Biochemist: What surface of the target does this antibody Fv cover?

Structural biologist: The target is an ABM domain-containing protein, possibly just one domain of it, and the Fv covers two helical stretches with their adjoining loops and a short strand. Every structure and binding effect here comes from computation, and none is measured.

Biochemist: The target sequence is: MIIRWWRAVAGSDAVLQQYAAHLERNTFAEMAELPGHLGATIAVKVGGTDNELVVTSLWSDLDAAGHFEQGAFDDAVVKPSTQKLLKSFDLKVEYFETLVTTGILDKD

The starting Fv is: VH: QVQLQQSGAELVRPGTSVKISCKASGYFSKSLAIGWVKQRPGHGLEWIGDIYLGDGEANYNEKFKGKATLTADTSSSTAYMQLSSLTSEDSAVYFCATPVRYREYWGQGTTLTVSS VL: DIQMTQSSSSFSVSLGDRTTITCKASEDVEVFFAWFQQKPGNAPRLLISGADSLQTGVPSRFSGSGSGKDYTLSITSLQTEDVATYYCQQFYSDPETFGGGTKLEIK

In silico complex, binder last:
């Protein structure tokens, strides 16, 4: 299983909450239709004052995660609208291969 | 810091074409998209479209399809807008702009005058 | 297309006063919304994105608020350099669209 990890900072909590809702209705809905997609979440850093968020998606393998990519393997191609909305964001995504999964992450 | 430098003012006749350039410097990314905006007195600001410098993928306002053609030269970090079949309604200031890392950078504008 | 309506085309204001400019979208734009400042002969300058997120280098006397269809720009303690035309923009849905502009003038 592959974890795709992308981080950003919203300019306010209101923007963060609205961006999360937007992802749920649009990007996450689209990813749910892709082969090998296993789930996604957006989370805010606990205890921070800067509205740091992480978008995490789970894929059966790296080739499946590649269906979402628009550029080089690890380039984060960020839409102009997202670049205008968010205070900062990663230019590269990070991929992790899981070694052990348990509980709700165990996708048999 | 990103800078956008546009080509100079154009004075052209109706029925011709013109090509306006917008060169980006100071930063380059495959996510860098150059947007184009038309401004006429009394008509406000109109978004024409945008283009990714990395792959040349363009999106257009339907109103400008057939009028404007967006292209990119990745090696020179330059976006181009060609305006065809020019009429007096195309006389305007044309801006390029790009959102980069919470900022938005604008070119200085290119004044196009279409005169018979 | 999403229409952006600024209810006033101009305001006359005194230096040091608080001023509020409003913009209404024809559809919910989910804070994909911005305010621009433009002075004669210059390109527009982005002031606020995400309805309330002040851009770096913009004075703290500027602030934005709103959600859904209704958005406001506030300027506290108006300065001479704030005399300009202010445009709202939605970037939620293509085509991106701008309001008609609101010109601030000094009394």
């Amino acid at each position: 299983m592959i974890i795709r990890w992308w981080r950003a900072v919203a300019g306010s909590d209101a923007v963060l909450q609205q961006y999360a809702a937007h992802l749920e209705r649009n990007t996450f809905a689209e990813m749910a239709e892709l082969p090998g997609h296993l789930g996604a979440t957006i989370a805010v850093k606990v205890g921070g004052t800067d509205n740091e968020l992480v978008v995490t998606s789970l894929w059966s393998d790296l080739d499946a995660a590649g269906h979402f990519e628009q550029g080089a393997f690890d380039d984060a191609v960020v839409k102009p609208s997202t670049q205008k909305l968010l205070k900062s964001f990663d230019l590269k995504v990070e991929y992790f291969e899981t070694l052990v999964t348990t509980g709700i992450l165990d996708k048999d | 810091q990103v800078q956008l430098q546009q080509s100079g003012a154009e004075l052209v006749r109706p029925g011709t074409s013109v090509k306006i350039s917008c060169k980006a410097s100071g930063y380059f990314s495959k996510s860098l998209a150059i947007g184009w905006v038309k401004q006429r007195p009394g008509h406000g600001l109109e978004w024409i479209g945008d283009i990714y410098l990395g792959d040349g993928e363009a999106n257009y306002n339907e109103k400008f399809k057939g009028k404007a053609t967006l292209t990119a030269d990745t090696s020179s970090s330059t976006a181009y807008m060609q305006l065809s079949s020019l009429t007096s309604e195309d006389s305007a200031v044309y801006f390029c702009a790009t959102p980069v890392r919470y900022r938005e950078y604008w070119g200085q504008g290119t004044t196009l005058t279409v005169s018979s | 297309d999403i229409q952006m309506t600024q209810s006033s085309s101009s305001f006359s204001v005194s230096l040091g006063d608080r001023t509020t400019i409003t913009c209404k979208a024809s559809e919910d734009v989910e804070v994909f919304f911005a305010w621009f400042q433009q002075k004669p002969g210059n390109a527009p300058r982005l002031l606020i994105s995400g309805a309330d997120s002040l851009q770096t280098g913009v004075p703290s006397r500027f602030s934005g608020s709103g959600s859904g269809k209704d958005y406001t720009l506030s300027i506290t303690s108006l300065q001479t350099e704030d005399v300009a035309t202010y445009y709202c923009q939605q970037f939620y849905s293509d085509p991106e669209t701008f309001g008609g502009g609101t010109k601030l003038e000094i009394k």

Numbering runs sequentially along each chain. Binder residues carry HC or LC, for heavy or light chain, and all others are the target's. What does the first round change?

Structural biologist: HC Tyr27Arg replaces a CDR-H1 ring that only grazes Leu91. The variant is expected to be a weaker binder, so the starting design remains the parent, our best so far. No reliable pose emerges, and such a marginal contact does little to explain the drop.

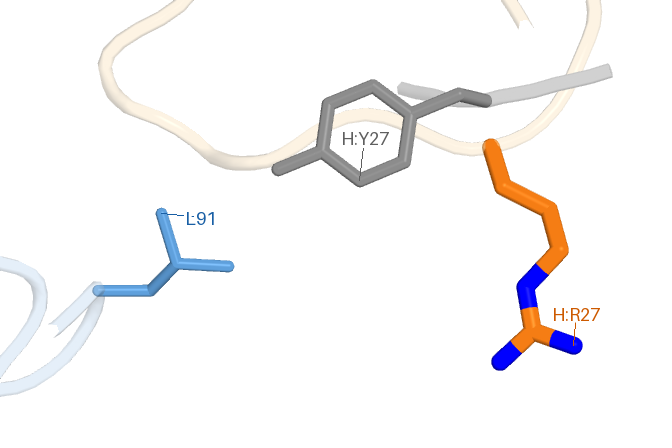
HC Tyr27Arg beside target Leu91, with the old side chain gray, the new one orange and target residues blue. In every panel, a dashed line is a polar contact in that particular model; the description keeps to bonds found in a majority of the models.

Biochemist: What about HC Lys30Tyr/HC Ser31Ala/LC Phe32Leu?

Structural biologist: HC Lys30 forms a salt bridge with Asp75. HC Ser31 hydrogen-bonds to the backbone of Ala76 and Val78, and through its own backbone to Gln83. LC Phe32 rests against His22, Ser81 and Leu85. The combination ranks far lower, and its placement is uncertain. Removing a charge, a hydroxyl and a ring together could undermine both chains' grip.

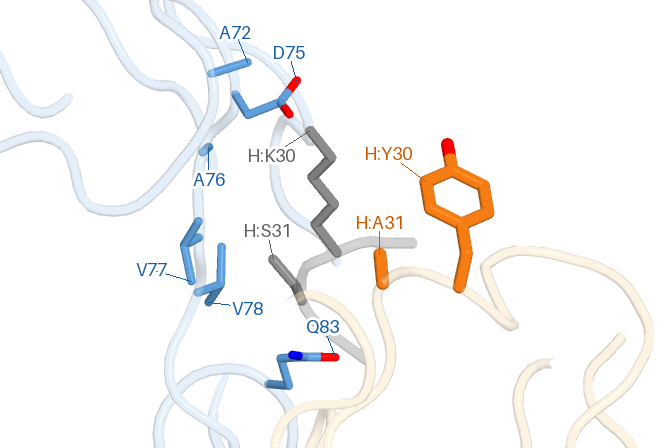
HC Lys30Tyr/HC Ser31Ala overlaid near target Asp75, Ala76, Val78 and Gln83.

Biochemist: And HC Ser29Thr/HC Ser31Thr/LC Phe32Ile?

Structural biologist: HC Ser29 just brushes Leu91, and the other two hold the contacts I described. This is predicted to diminish binding sharply, with no trustworthy pose. Threonine keeps the hydroxyl, but all three replacements branch near the backbone and may crowd their loops. Losing the ring is another candidate.

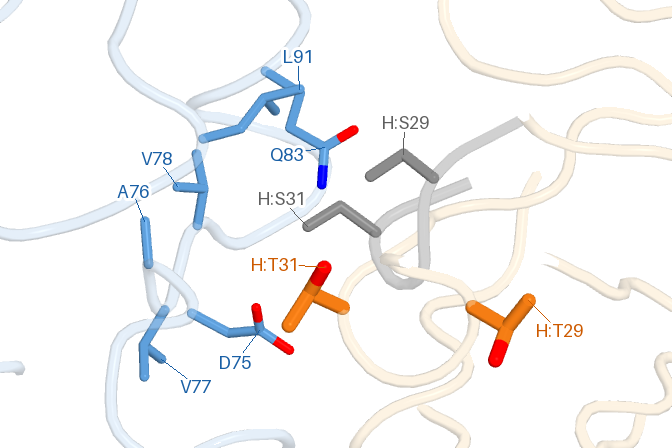
HC Ser29Thr/HC Ser31Thr near target Ala76, Val78, Gln83 and Leu91.

Biochemist: How does LC Phe32Leu/LC Phe91Leu/LC Tyr92Ser fare?

Structural biologist: LC Phe91, in CDR-L3, lies against Ser81, Lys84 and Leu85, sharing that helix with LC Phe32, while LC Tyr92 skims His22. The variant is far inferior by the score. Its contacts cannot be read with confidence, but leucines probably cover the helix less fully than broad, flat rings.

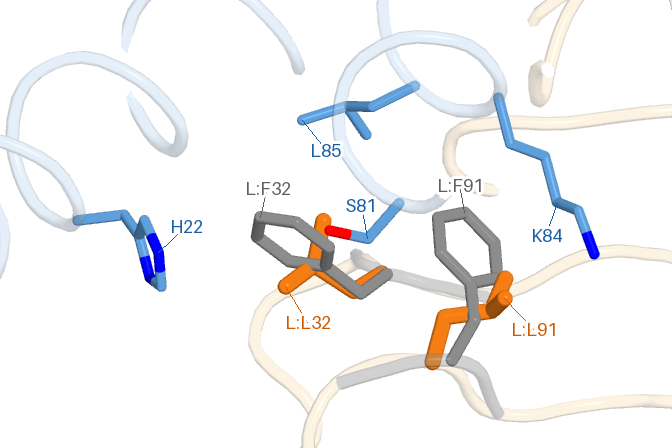
LC Phe32Leu/LC Phe91Leu overlaid near target His22, Ser81, Lys84 and Leu85.

Biochemist: What happens with HC Ser31Leu/LC Gly50Ile/LC Phe91Glu?

Structural biologist: Besides the serine's hydrogen bonds and the ring's packing, this alters LC Gly50, which sits lightly against Val15 and Leu85. It is expected to reduce affinity greatly, and no convincing pose results. Leucine cannot replace a hydroxyl, isoleucine may not fit a glycine's space, and glutamate would put charge beside Leu85.

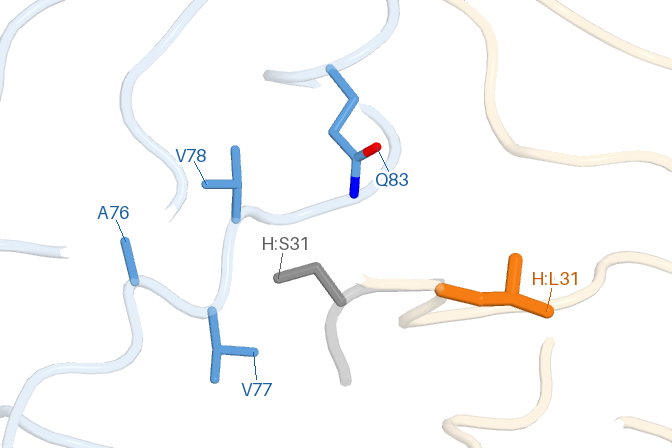
HC Ser31Leu overlaid near target Ala76, Val77, Val78 and Gln83.

Biochemist: What about HC Ser31Gln/HC Arg101Tyr/HC Tyr102Gly?

Structural biologist: Along with that serine, this changes CDR-H3, where HC Arg101 only grazes Gln83, Lys87, Phe89 and Leu91, and HC Tyr102 leans on Leu86 and Lys87. The variant is expected to be a much stronger binder and becomes the parent.

HC Gln31 keeps the bonds to Ala76 and Gln83, packs against Asp75 and Leu91, and reaches the Leu91 backbone. HC Tyr101 lies along Lys84, Leu86 and Lys87 and makes a backbone-to-backbone bond with Gln83. HC Gly102 has no lasting contact, but may let the loop settle closer. Replacing arginine beside two target lysines could also ease repulsion, though no mutation is tested alone.

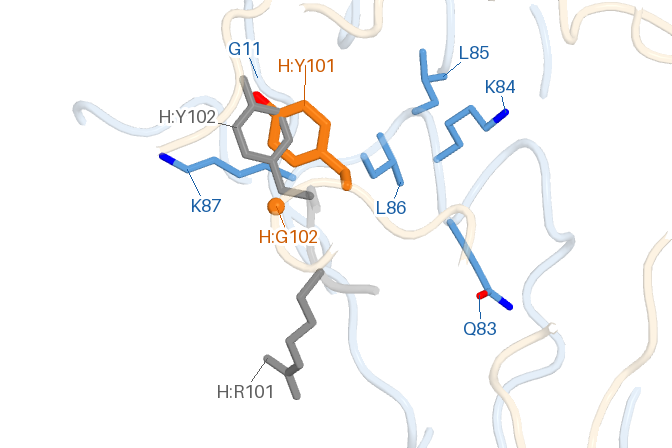
HC Arg101Tyr/HC Tyr102Gly overlaid along target Gln83, Lys84, Leu86 and Lys87.

Biochemist: On that parent, what does HC Tyr101Asn/LC Phe91Asn/LC Tyr92Pro do?

Structural biologist: It replaces the new tyrosine, the phenylalanine against the helix, and LC Tyr92, now just within reach of Arg25. The design ranks far lower and has no dependable pose. Small amides likely cannot supply the rings' packing, and proline may distort CDR-L3.

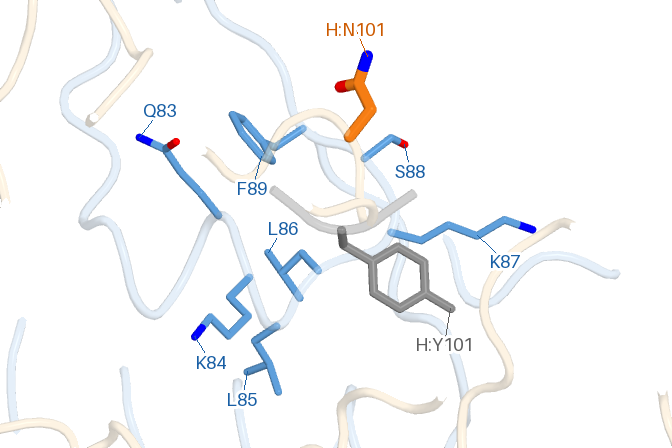
HC Tyr101Asn overlaid along target Gln83 through Phe89.

Biochemist: And HC Ala33Met/HC Val100Ile/LC Glu96Ile?

Structural biologist: HC Ala33 lightly touches Pro80 and Gln83, HC Val100 brushes Gln83, and LC Glu96 forms a salt bridge with Lys84. Together the mutations are predicted to diminish binding greatly. HC Met33 gains packing on Pro80 and HC Ile100 stays marginal, but LC Ile96 loses touch with the target. The backbone bond from HC Pro99 to Lys84 also goes, as does HC Gln31's bond to Leu91. Extra hydrophobic bulk apparently fails to repay those polar losses.

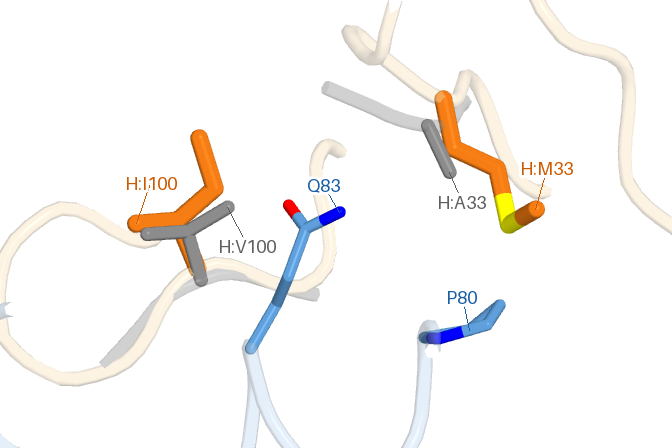
HC Ala33Met/HC Val100Ile beside target Pro80 and Gln83.

Biochemist: What about HC Tyr52Glu alone?

Structural biologist: In this parent, the CDR-H2 tyrosine packs against Pro80 and hydrogen-bonds to the Val78 backbone. The mutation is expected to reduce affinity. Glutamate finds no steady partner, and although HC Glu104 gains a salt bridge with Lys84, CDR-H3 loses backbone bonds to Gln83 and Lys84. The ring may help seat the heavy chain at this stage.

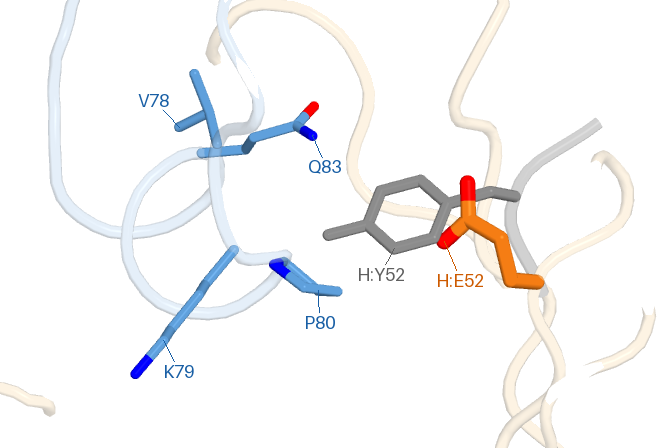
HC Tyr52Glu near target Val78, Lys79, Pro80 and Gln83.

Biochemist: How about HC Ala33Tyr/HC Arg103Asp/LC Asp52Glu?

Structural biologist: The alanine is still barely engaged, HC Arg103 has no stable target contact, and LC Asp52 hydrogen-bonds to Ser12. This variant is superior by the score and takes over as parent. HC Tyr33 packs against Lys79 and Pro80, HC Asp103 grazes Gln83 and Lys84, and LC Glu52 keeps the Ser12 bond. HC Tyr101 trades Leu86 for Ser88 and Phe89. Aromatic rings suit proline, and added negative charge suits this lysine-rich surface, so either may help. The gain comes despite losing LC Glu96's salt bridge, so that bridge looks dispensable.

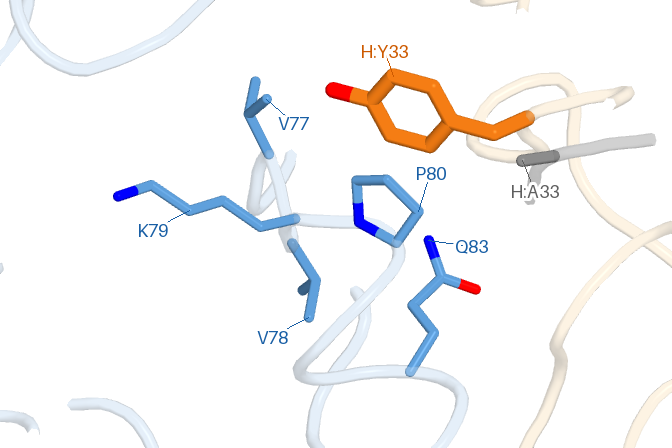
HC Ala33Tyr near target Lys79, Pro80 and Gln83.

Biochemist: What comes of HC Tyr27Trp/HC Tyr33Leu/HC Val100Lys?

Structural biologist: HC Tyr27 and HC Val100 only skim Leu91 and Gln83, respectively, while HC Tyr33 covers Lys79 and Pro80. The result ranks lower than the parent. HC Trp27 makes no steady contact, HC Leu33 retains only Pro80, and HC Lys100 brings positive charge near Lys84. HC Pro99 also slips off Pro80 and Gln83, suggesting looser seating on the helix.

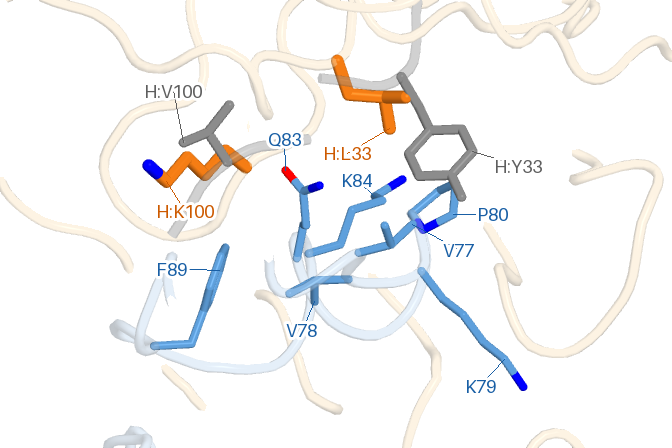
HC Tyr33Leu/HC Val100Lys near target Lys79, Pro80, Gln83 and Lys84.

Biochemist: And LC Val31Phe/LC Phe32Tyr/LC Phe91Met?

Structural biologist: LC Val31 nestles among Val15, Gln18 and Leu85. LC Phe32 meets His22, Ser81 and Leu85, and LC Phe91 meets Ser81 and Lys84. We expect a weaker binder from this set. LC Phe31 exchanges Leu85 for Ala14, LC Tyr32 loses His22, and LC Met91 keeps the old ring's partners. Across the interface, HC Gln31 lets go of Gln83 and Leu91, so added light-chain bulk may shift the whole Fv.

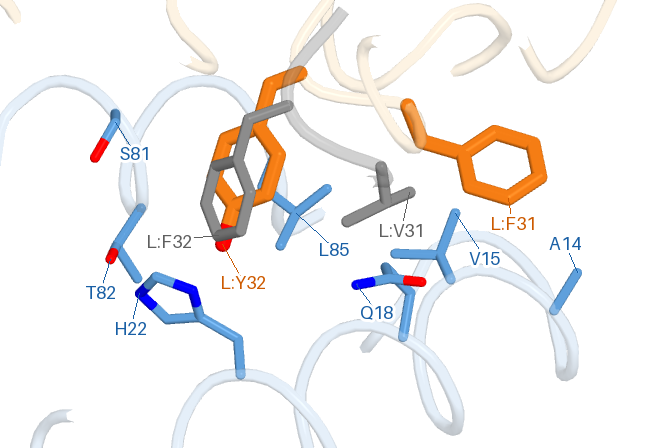
LC Val31Phe/LC Phe32Tyr near target Ala14, Val15, Gln18, His22, Ser81 and Leu85.

Biochemist: What about HC Asp50Asn/HC Tyr52Arg/LC Ser49Asn?

Structural biologist: HC Asp50 grazes Pro80, HC Tyr52 now only brushes Val77, and the framework residue LC Ser49 hydrogen-bonds to the Lys84 backbone. Predicted binding is essentially unchanged, and the parent stays. HC Asn50 remains marginal, HC Arg52 has no lasting contact, and LC Asn49 preserves the bond. HC Tyr52 may matter less now that HC Tyr33 covers Pro80.

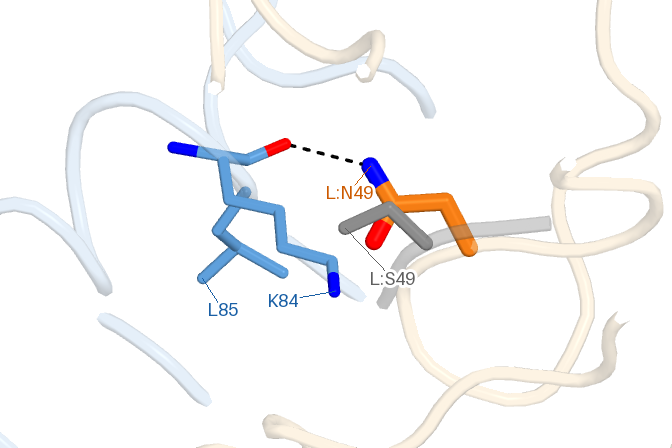
LC Ser49Asn beside target Lys84 and Leu85.

Biochemist: What does LC Ser53Val do?

Structural biologist: This CDR-L2 serine makes only glancing contact with Gly11, Ser12 and Val15. The mutation is expected to enhance affinity and is carried forward. Valine packs against Gly11, and neighboring LC Glu52 adds packing on Ser12. Glycine leaves the target backbone exposed, and a compact nonpolar side chain probably covers it more snugly.

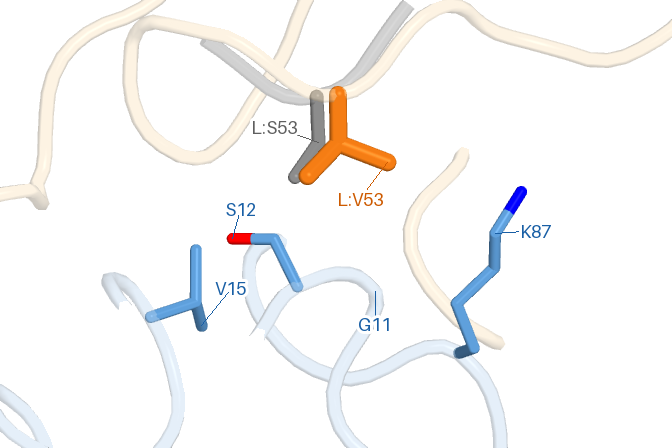
LC Ser53Val near target Gly11, Ser12, Val15 and Lys87.

Biochemist: And HC Tyr33Arg/HC Glu104Asp/LC Glu52Tyr?

Structural biologist: HC Tyr33 rests on Pro80, HC Glu104 packs against Lys84 and forms a salt bridge with it, and LC Glu52 holds Ser12. The variant is far inferior by the score. HC Arg33 hydrogen-bonds to Gln83 instead, HC Asp104 seems too short to hold Lys84, and LC Tyr52 moves to Ala14. LC Glu96 regains its salt bridge, but that apparently cannot offset these losses or HC Gln31's release of Leu91.

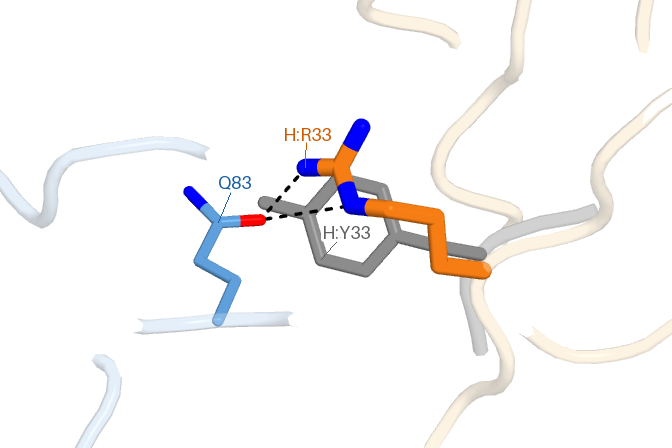
HC Tyr33Arg overlaid beside target Gln83.

Biochemist: Which design comes out best overall?

Structural biologist: The one carrying HC Ser31Gln/HC Ala33Tyr/HC Arg101Tyr/HC Tyr102Gly/HC Arg103Asp/LC Asp52Glu/LC Ser53Val. It ranks far above the start, with a confidently modelled interface.

Its sequence is: VH: QVQLQQSGAELVRPGTSVKISCKASGYFSKQLYIGWVKQRPGHGLEWIGDIYLGDGEANYNEKFKGKATLTADTSSSTAYMQLSSLTSEDSAVYFCATPVYGDEYWGQGTTLTVSS VL: DIQMTQSSSSFSVSLGDRTTITCKASEDVEVFFAWFQQKPGNAPRLLISGAEVLQTGVPSRFSGSGSGKDYTLSITSLQTEDVATYYCQQFYSDPETFGGGTKLEIK

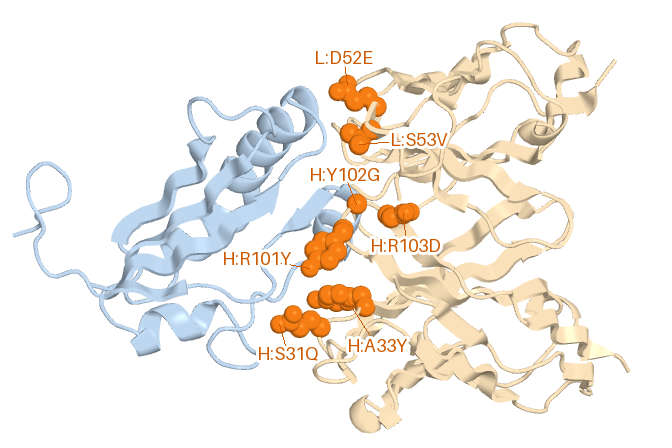
The final complex, with the target pale blue, the binder pale orange and side chains that differ from the start as orange spheres.

Biochemist: So what does this target want from a binder?

Structural biologist: The predictions favor close coverage from Pro80 to Phe89. That means HC Tyr33 and HC Pro99 over Pro80, phenylalanines at LC 32 and LC 91 against Ser81 and Leu85, and HC Tyr101 along the strand. Beside that tyrosine, flexible HC Gly102 ends up bonding backbone to backbone with Gln83 and Leu86. Lys84 takes polar partners: HC Glu104, LC Gln89 and a small hydrogen-bonding residue at LC 49.

At the edges, the predictions favor a long polar side chain at HC 31 reaching Leu91, acids at LC 30 for Arg25 and LC 52 for Ser12, and compact valines at LC 31 and LC 53. They disfavor shrinking the central rings, enlarging LC 31, shortening HC Glu104 and replacing HC Tyr27 with arginine. Most of these preferences come from combined mutations, and only LC Ser53Val shows a predicted gain on its own.